Researcher: The target is a DUF2187 domain-containing protein from Secundilactobacillus: MQKFQQGELVRYESAEELQGPVIGKVIQVLQSNVVIEVLNFYFKDRQRVSELNFVITACPTELKSLRVINYGN

The starting antibody Fv, with heavy (HC) and light (LC) chains each numbered sequentially, is: VH: EVQLVESGAEVVKPGASVKMSCKASGYTLTSDVMHWIKQTPGQGLEWIGAIDTGDGSTSYTQKFKVKATLTSDKSSSTAYMQLSSLTSEDSAVYFCARDNFDKGGALEYWGQGTSVTVSS VL: DIVMTQSPASLTVSLGQRATISCRASKSLSSSLSKLFHWYQQRPGQPPKLLIYLVSNLASGVPARFNGSGSGTDFTLNIHPVEEEDAATYYCQHHFLGLPTFGSGTKLEIK

Backbone model:
């Protein structure tokens, strides 16, 4: 299972609450979950993402690291 | 590789409507978002709206909500934009573009543009 | 509602020198959201082409003489050394909460 680090950009999929993918930044890595801040989302999900206050607690299997994006901070 | 080919230039009279097309190849228009952008001569780029080509859902800026209508046809991999009640302010080049979601929504692929000239 | 303001509106630079183009967002965003910022190059008679995505990442085929930087509300595109093929209009763009917003554009001319 892929390990994630704080500050890392990730793609979130398979959310039953959302119709499309999310680009998020890992803000906290928990024992069984990863907390991400929503940076980009599918346009039909705008209301739902706002209801979540732009934060998603994801299962690691729902996340993929964005290999083509290189953030310094 | 994705390619976007737009319909040809249009010269139209004030008050008319125009419908332009954007045909995708190298990828099917089944569940992806197509964007439309206006470029006026000597001015910047202006986002009009987007359509999910999979289910037809649309989103527009407030400025274009009445002016533009976005549709799509999955069987032909073609997205359409209709502009209504044309005035000289609608004379512009109109681009279709497809974003790359993993690159933060950057518009990675662009059509060649459709020139619309509204003249009396 | 975000307005992206570019400066200068036009710029003339000698071959081999540095061109610096600035873009300012009208609103402050969180540090994460401010990273949804991109640059486009549009040569005369062509559609825009993605140049830099997510502040500083070069798009495929873009030479290393292009450099993007910035954070918060202020972003910069540097071109050094400037070459003849760089004559174009450059647009910044922010992807604010699902809404693409473009800058006013900067025309670069080479002397």

Modeller: All structures and binding changes here are computed predictions, not experimental observations.

Researcher: HC Ile51 grazes target Phe43, while HC Gly104 and Gly105 graze target Asn40. Do HC Ile51Tyr, Gly104Gln and Gly105Thr together improve the fit?

Modeller: No, predicted binding worsens. No reliable pose emerges, so crowding by the larger side chains is only a guess.

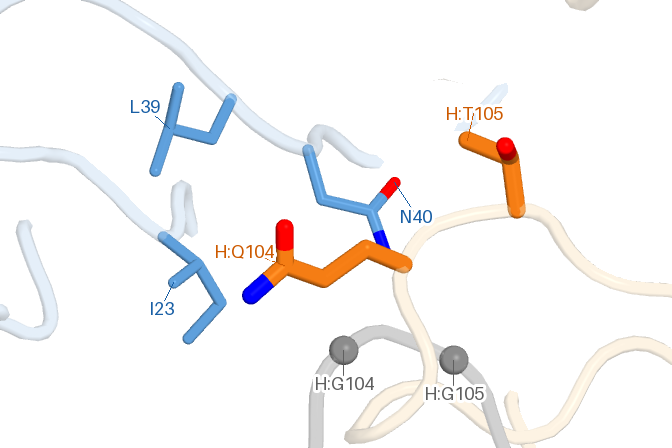
HC Gly104Gln and Gly105Thr near target Ile23, Leu39 and Asn40, with old side chains gray, new ones orange and target residues blue. Only one of the repeated predictions is pictured each time, with dashes for its possible hydrogen bonds; the text counts only contacts that most of the models share.

Researcher: HC Asp52 hydrogen-bonds to target Tyr42 and rests against it and Phe43. True or false: HC Asp52Asn, with HC Gly104Arg beside target Asn40, would outperform the parent sequence.

Modeller: False, it is predicted to underperform. The pose is uncertain, and neither mutation can be blamed alone.

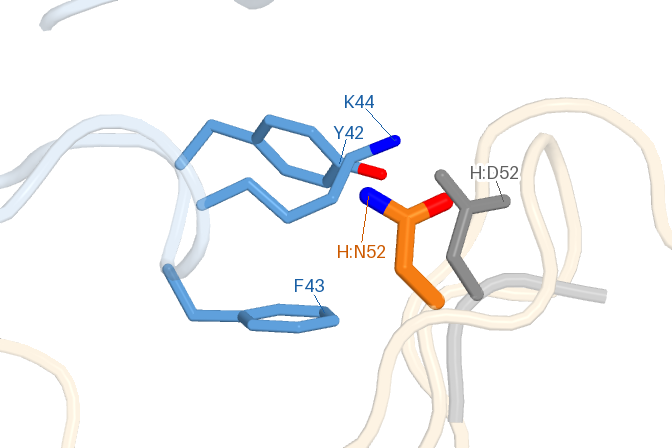
HC Asp52Asn, laid onto the earlier pose, with target Tyr42, Phe43 and Lys44.

Researcher: LC Leu54 contacts target Tyr71, and LC Asn57 has no stable partner. Do LC Leu54Phe and Asn57Leu raise, lower or preserve binding?

Modeller: They roughly preserve predicted binding and are not kept. LC Phe54 meets target Leu9 instead, and LC Leu57 brushes target Val68, perhaps an even trade of hydrophobic contacts.

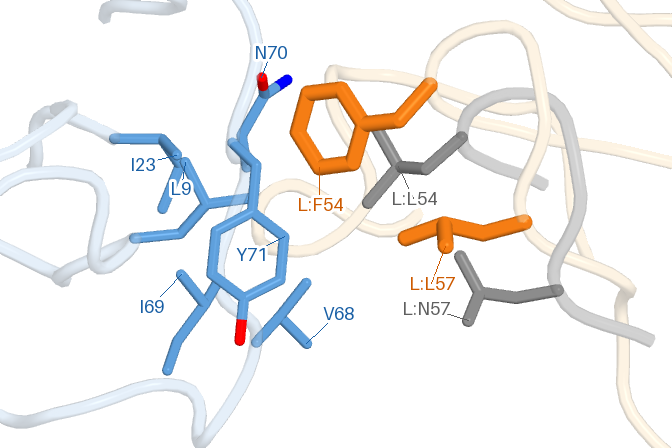
LC Leu54Phe and Asn57Leu with target Leu9, Val68 and Tyr71.

Researcher: LC Lys35, in CDR-L1, sits near target Lys25. Does LC Lys35Phe improve complementarity?

Modeller: Yes, modelled binding improves, and this becomes the parent sequence. The ring finds no steady partner, but the pose shifts: LC Ser34 hydrogen-bonds to target Lys25, while LC Leu36 and His95 reach target Ile23 and Asn40 respectively. Relief of repulsion between the lysines is the likely reason.

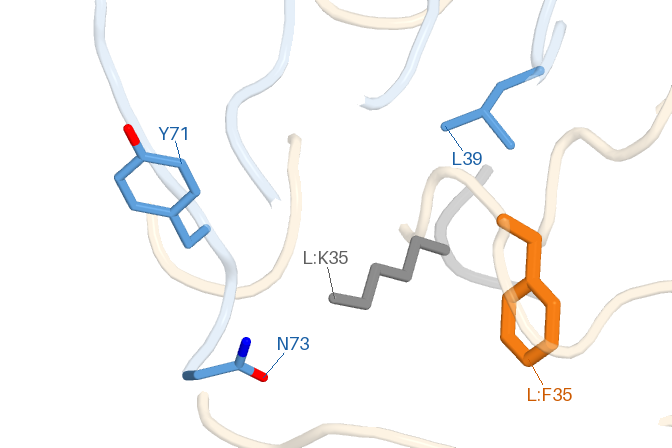
LC Lys35Phe with target Leu39, Tyr71 and Asn73.

Researcher: LC Ser56 skims target Asn70, and LC Gly98 skims target Leu39, Asn40, Phe41 and Arg46. True or false: LC Ser56Ala with Gly98Arg would beat the parent sequence.

Modeller: False, weaker binding is expected. LC Ala56 has no lasting contact, and LC Arg98 lies against target Phe43 in a shifted pose that loses hydrogen bonds to target Tyr42 and Lys25. A bulky cation may sit poorly near target Arg46.

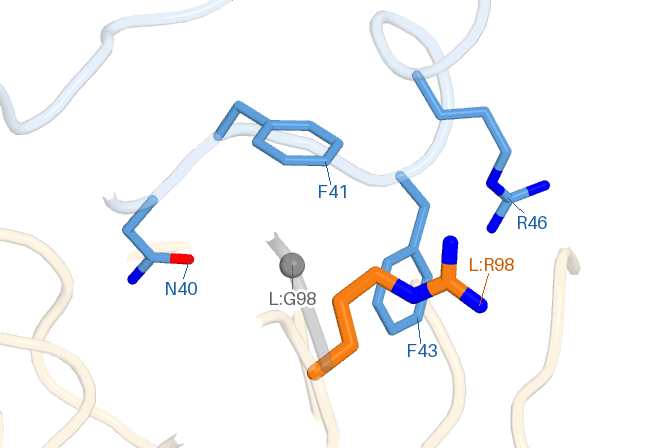
LC Gly98Arg with target Asn40, Phe41, Phe43 and Arg46.

Researcher: HC Phe101, in CDR-H3, nestles against target Pro21, Val22, Ile23, Asn40 and Phe41. Does HC Phe101Leu raise, lower or preserve binding?

Modeller: It lowers predicted binding sharply, leaving no trustworthy pose. Leucine is hydrophobic too, but probably cannot cover this patch as a broad, flat ring does.

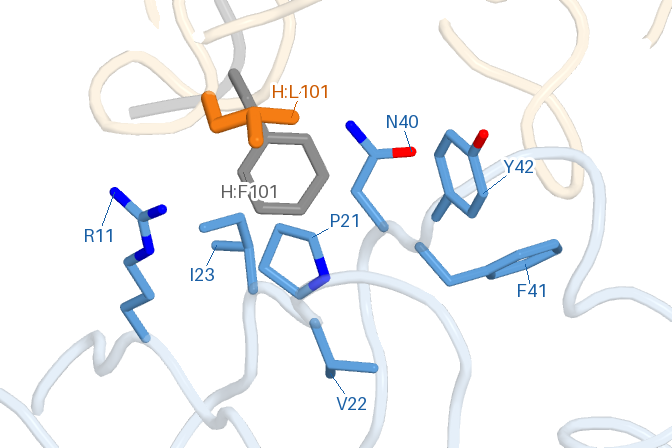
HC Phe101Leu with target Pro21, Val22, Ile23 and Phe41.

Researcher: HC Val33 touches target Phe43, and LC Leu99 has no consistent contact. Do HC Val33Ile and LC Leu99Val improve the interface?

Modeller: No, computed binding worsens. HC Ile33 adds target Tyr42, LC Val99 stays unengaged, and HC Ser57 gains a hydrogen bond to target Lys44. However, the three contacts that came with LC Lys35Phe disappear, which may outweigh the gains.

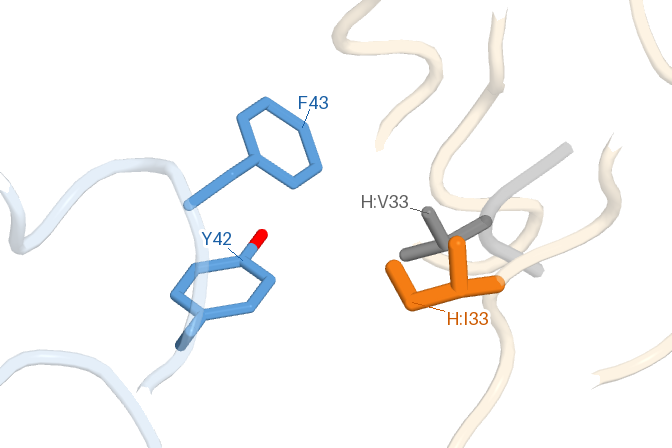
HC Val33Ile with target Tyr42 and Phe43.

Researcher: HC Gly105 just reaches target Asn40, and LC Asn57, in CDR-L2, now brushes target Val68 and Asn70. True or false: HC Gly105Ser with LC Asn57Trp would bind better.

Modeller: True, the predictions say, and both are kept. HC Ser105 hydrogen-bonds to target Asn40, and LC Trp57 spreads over the target's helical Leu66, Arg67, Asn70 and Tyr71. The pose shifts, shedding the same three contacts but bringing HC Asp102 to target Ile69 and Asn70. Either the small hydroxyl or the broad indole could explain the gain.

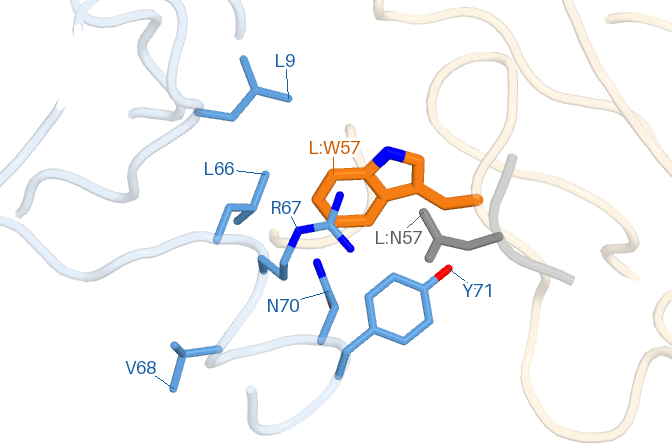
LC Asn57Trp with target Leu66, Arg67, Asn70 and Tyr71.

Researcher: HC Val33 now only grazes target Phe43, and LC Phe37 has no steady partner. LC Leu97 touches target Phe54, and its backbone hydrogen-bonds to target Arg46. Does HC Val33Ile with LC Phe37Val and Leu97Arg improve the fit?

Modeller: Yes, predicted binding improves, and all three join the parent sequence. HC Ile33 settles against target Phe43, LC Arg97 keeps leucine's contacts, and LC Val37 stays unengaged. HC Asp52 gains packing against target Tyr42, though some helix contacts go. The cause is unclear, especially as HC Val33Ile also appeared in a losing pair.

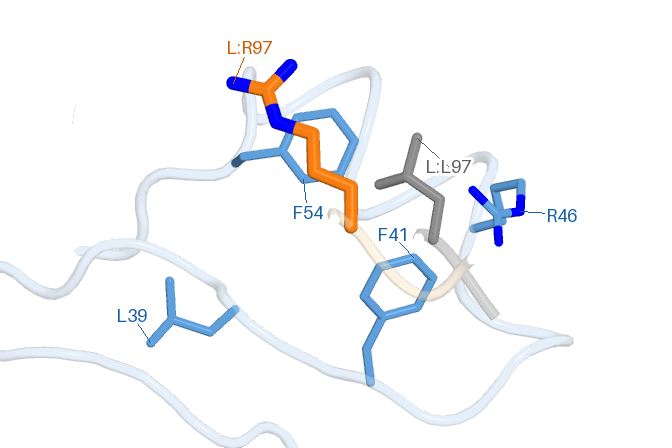
LC Leu97Arg with target Leu39, Phe41, Arg46 and Phe54.

Researcher: LC Leu36 lies against target Leu39 and Asn40. Does LC Leu36Phe raise, lower or preserve binding?

Modeller: It lowers modelled binding, although the ring keeps both partners and adds target Ile23. The contacts do not explain the loss.

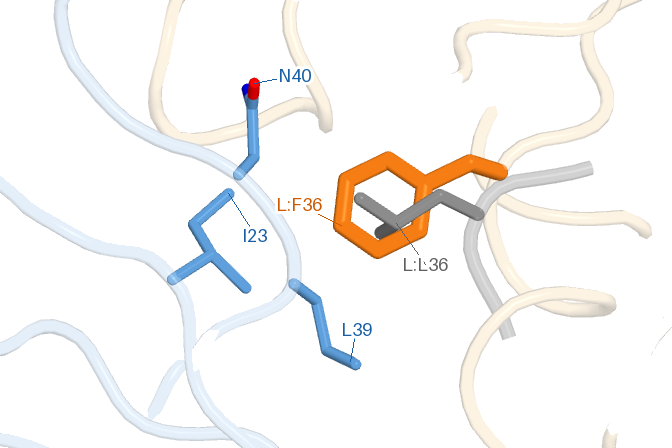
LC Leu36Phe with target Ile23, Leu39 and Asn40.

Researcher: True or false: HC Phe101Asp, replacing the ring on the patch around target Ile23, would outperform the parent sequence.

Modeller: False, it is predicted to bind far worse. In a shifted pose, aspartate keeps only target Pro21 from that patch and adds a backbone hydrogen bond to target Arg11. A short, charged group probably suits this largely nonpolar surface badly.

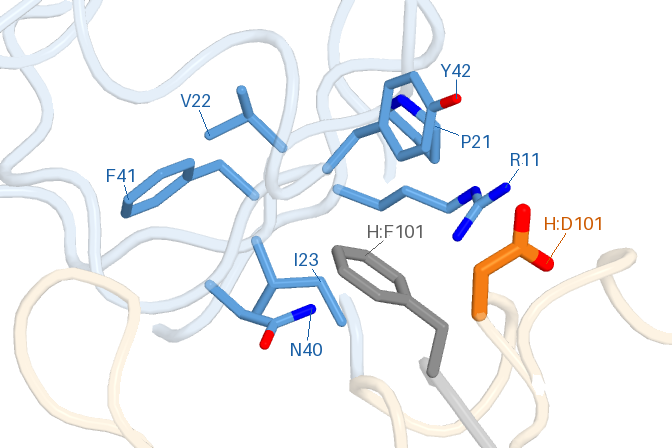
HC Phe101Asp with target Arg11, Pro21, Ile23 and Phe41.

Researcher: HC Ser57 contacts target Phe43 and Lys44, LC Leu36 contacts target Leu39 and Asn40, and LC Gly98's backbone hydrogen-bonds to target Arg46. Does HC Ser57Thr with LC Leu36Phe and Gly98Ser improve complementarity?

Modeller: No, computed binding worsens. HC Thr57 keeps its partners and LC Phe36 adds target Ile23, but LC Ser98 loses the backbone bond. That may add to the cost of LC Leu36Phe.

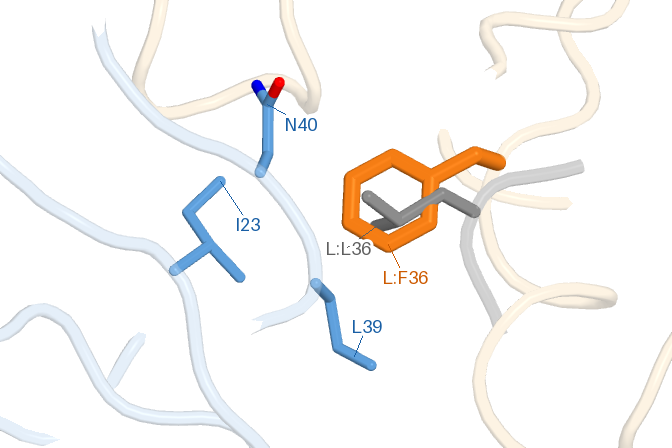
LC Leu36Phe beside target Ile23, Leu39 and Asn40.

Researcher: Does HC Ser57Thr alone, beside target Phe43 and Lys44, raise, lower or preserve binding?

Modeller: It roughly preserves predicted binding, so serine stays. The contacts are unchanged, suggesting that the extra methyl is tolerated and the previous step's loss came from the light chain.

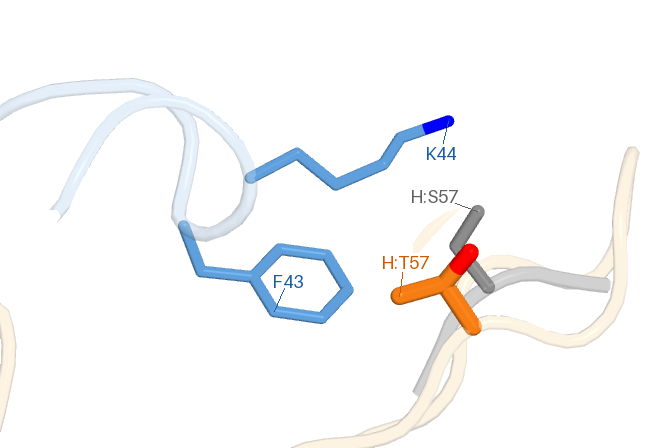
HC Ser57Thr with target Phe43 and Lys44.

Researcher: In CDR-H2, HC Asp52 hydrogen-bonds to target Tyr42, and both it and HC Ser59 touch target Phe43. True or false: HC Asp52Pro with Ser59Ala would beat the parent sequence.

Modeller: False, far weaker binding is expected. Neither new residue holds a contact, and HC Asp102 loses target Ile69 and Asn70. Proline cannot replace aspartate's hydrogen bond and may distort the loop, though alanine could share the blame.

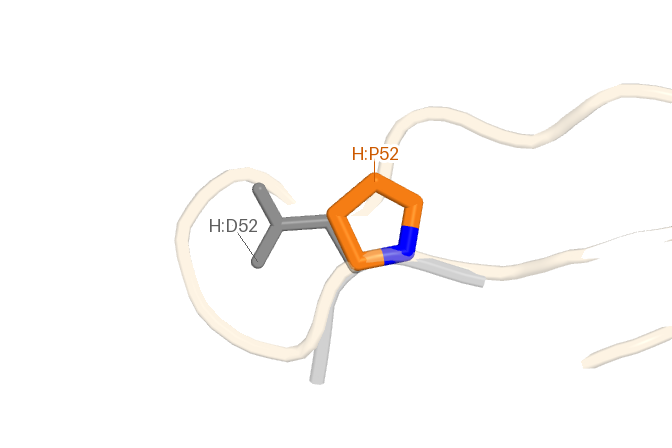
HC Asp52Pro, with the old binder laid onto the new pose and no target residue near enough to draw.

Researcher: LC Ser31, Ser32 and Phe35 have no stable target contacts. Do LC Ser31Leu, Ser32Asp and Phe35Gly raise, lower or preserve binding?

Modeller: They lower predicted binding. LC Leu31 meets target Glu37 and LC Asp32 forms a salt bridge with target Lys25, but HC Phe101 and LC Leu36 both lose target Asn40. Glycine may loosen the loop.

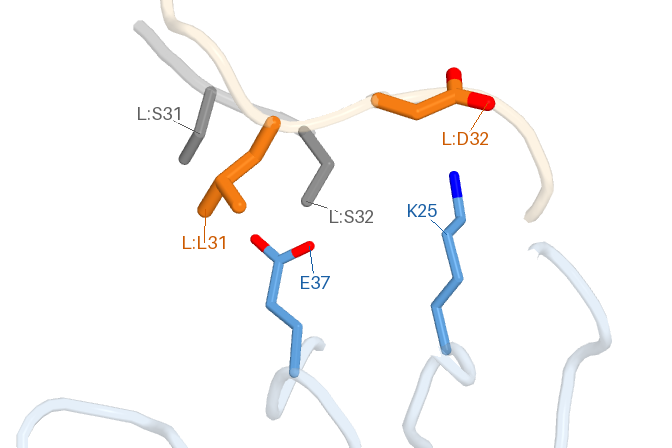
LC Ser32Asp and Ser31Leu with target Lys25 and Glu37.

Researcher: LC Trp57 covers the helix around target Asn70, while the LC Arg97 and Gly98 backbones bond to target Arg46. Do LC Trp57Asn, Arg97Leu and Gly98Ser improve the fit?

Modeller: No, modelled binding worsens. LC Leu97 and Ser98 reach target Phe41, but both backbone bonds vanish, and LC Asn57 lets go of the helix. Either loss could be responsible.

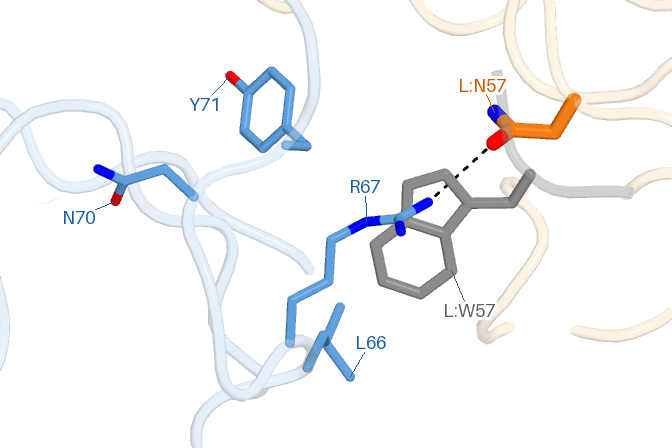
LC Trp57Asn with target Leu66, Arg67, Asn70 and Tyr71.

Researcher: LC Leu36 still touches target Leu39 and Asn40, and LC Gly98 bonds to target Arg46. True or false: LC Leu36Phe with Gly98Ser would outperform the parent sequence.

Modeller: False, it is predicted to underperform. The ring again adds target Ile23, and serine trades the Arg46 bond for one to target Phe41's backbone. LC Leu36Phe was unfavorable alone, so serine's share is uncertain.

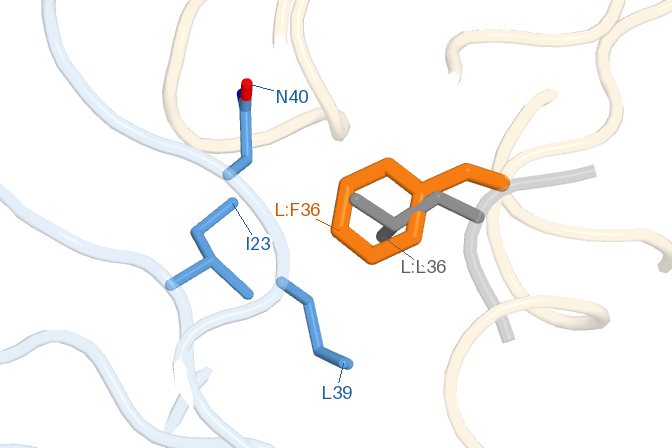
LC Leu36Phe near target Ile23, Leu39 and Asn40.

Researcher: Which design is best overall?

Modeller: The one carrying HC Val33Ile and Gly105Ser with LC Lys35Phe, Phe37Val, Asn57Trp and Leu97Arg. It has a confidently modelled interface and is predicted to bind far better than the start: VH: EVQLVESGAEVVKPGASVKMSCKASGYTLTSDIMHWIKQTPGQGLEWIGAIDTGDGSTSYTQKFKVKATLTSDKSSSTAYMQLSSLTSEDSAVYFCARDNFDKGSALEYWGQGTSVTVSS VL: DIVMTQSPASLTVSLGQRATISCRASKSLSSSLSFLVHWYQQRPGQPPKLLIYLVSWLASGVPARFNGSGSGTDFTLNIHPVEEEDAATYYCQHHFRGLPTFGSGTKLEIK

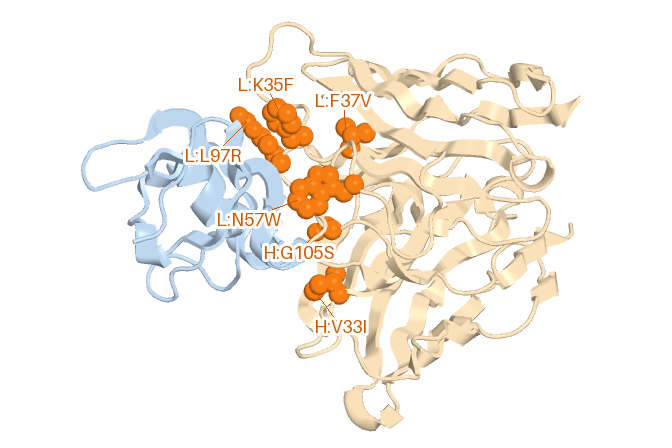
The final complex, with the target pale blue, the binder pale orange and the changed side chains as orange spheres.

Researcher: What does this target want from a binder?

Modeller: The predictions most clearly favor an aromatic ring at HC 101, against the patch around target Ile23. They favor keeping the cluster around target Tyr42, Phe43 and Lys44: hydrogen-bonding HC Asp52, salt-bridging Asp55, hydrophobic Ile33 and small polar residues at 57 and 59. HC Asp102 supplies a negative charge for target Arg11.

Combined mutations also support a small hydrogen-bonding residue at HC 105 for target Asn40, tryptophan at LC 57 for the helix, and LC Arg97 and Gly98 offering their backbones to target Arg46.

The predictions disfavor lysine at LC 35, phenylalanine at LC 36, and leucine or aspartate at HC 101. Replacing HC Asp52, HC Gly104 or LC Gly98 also looks risky, though each was changed only alongside other residues.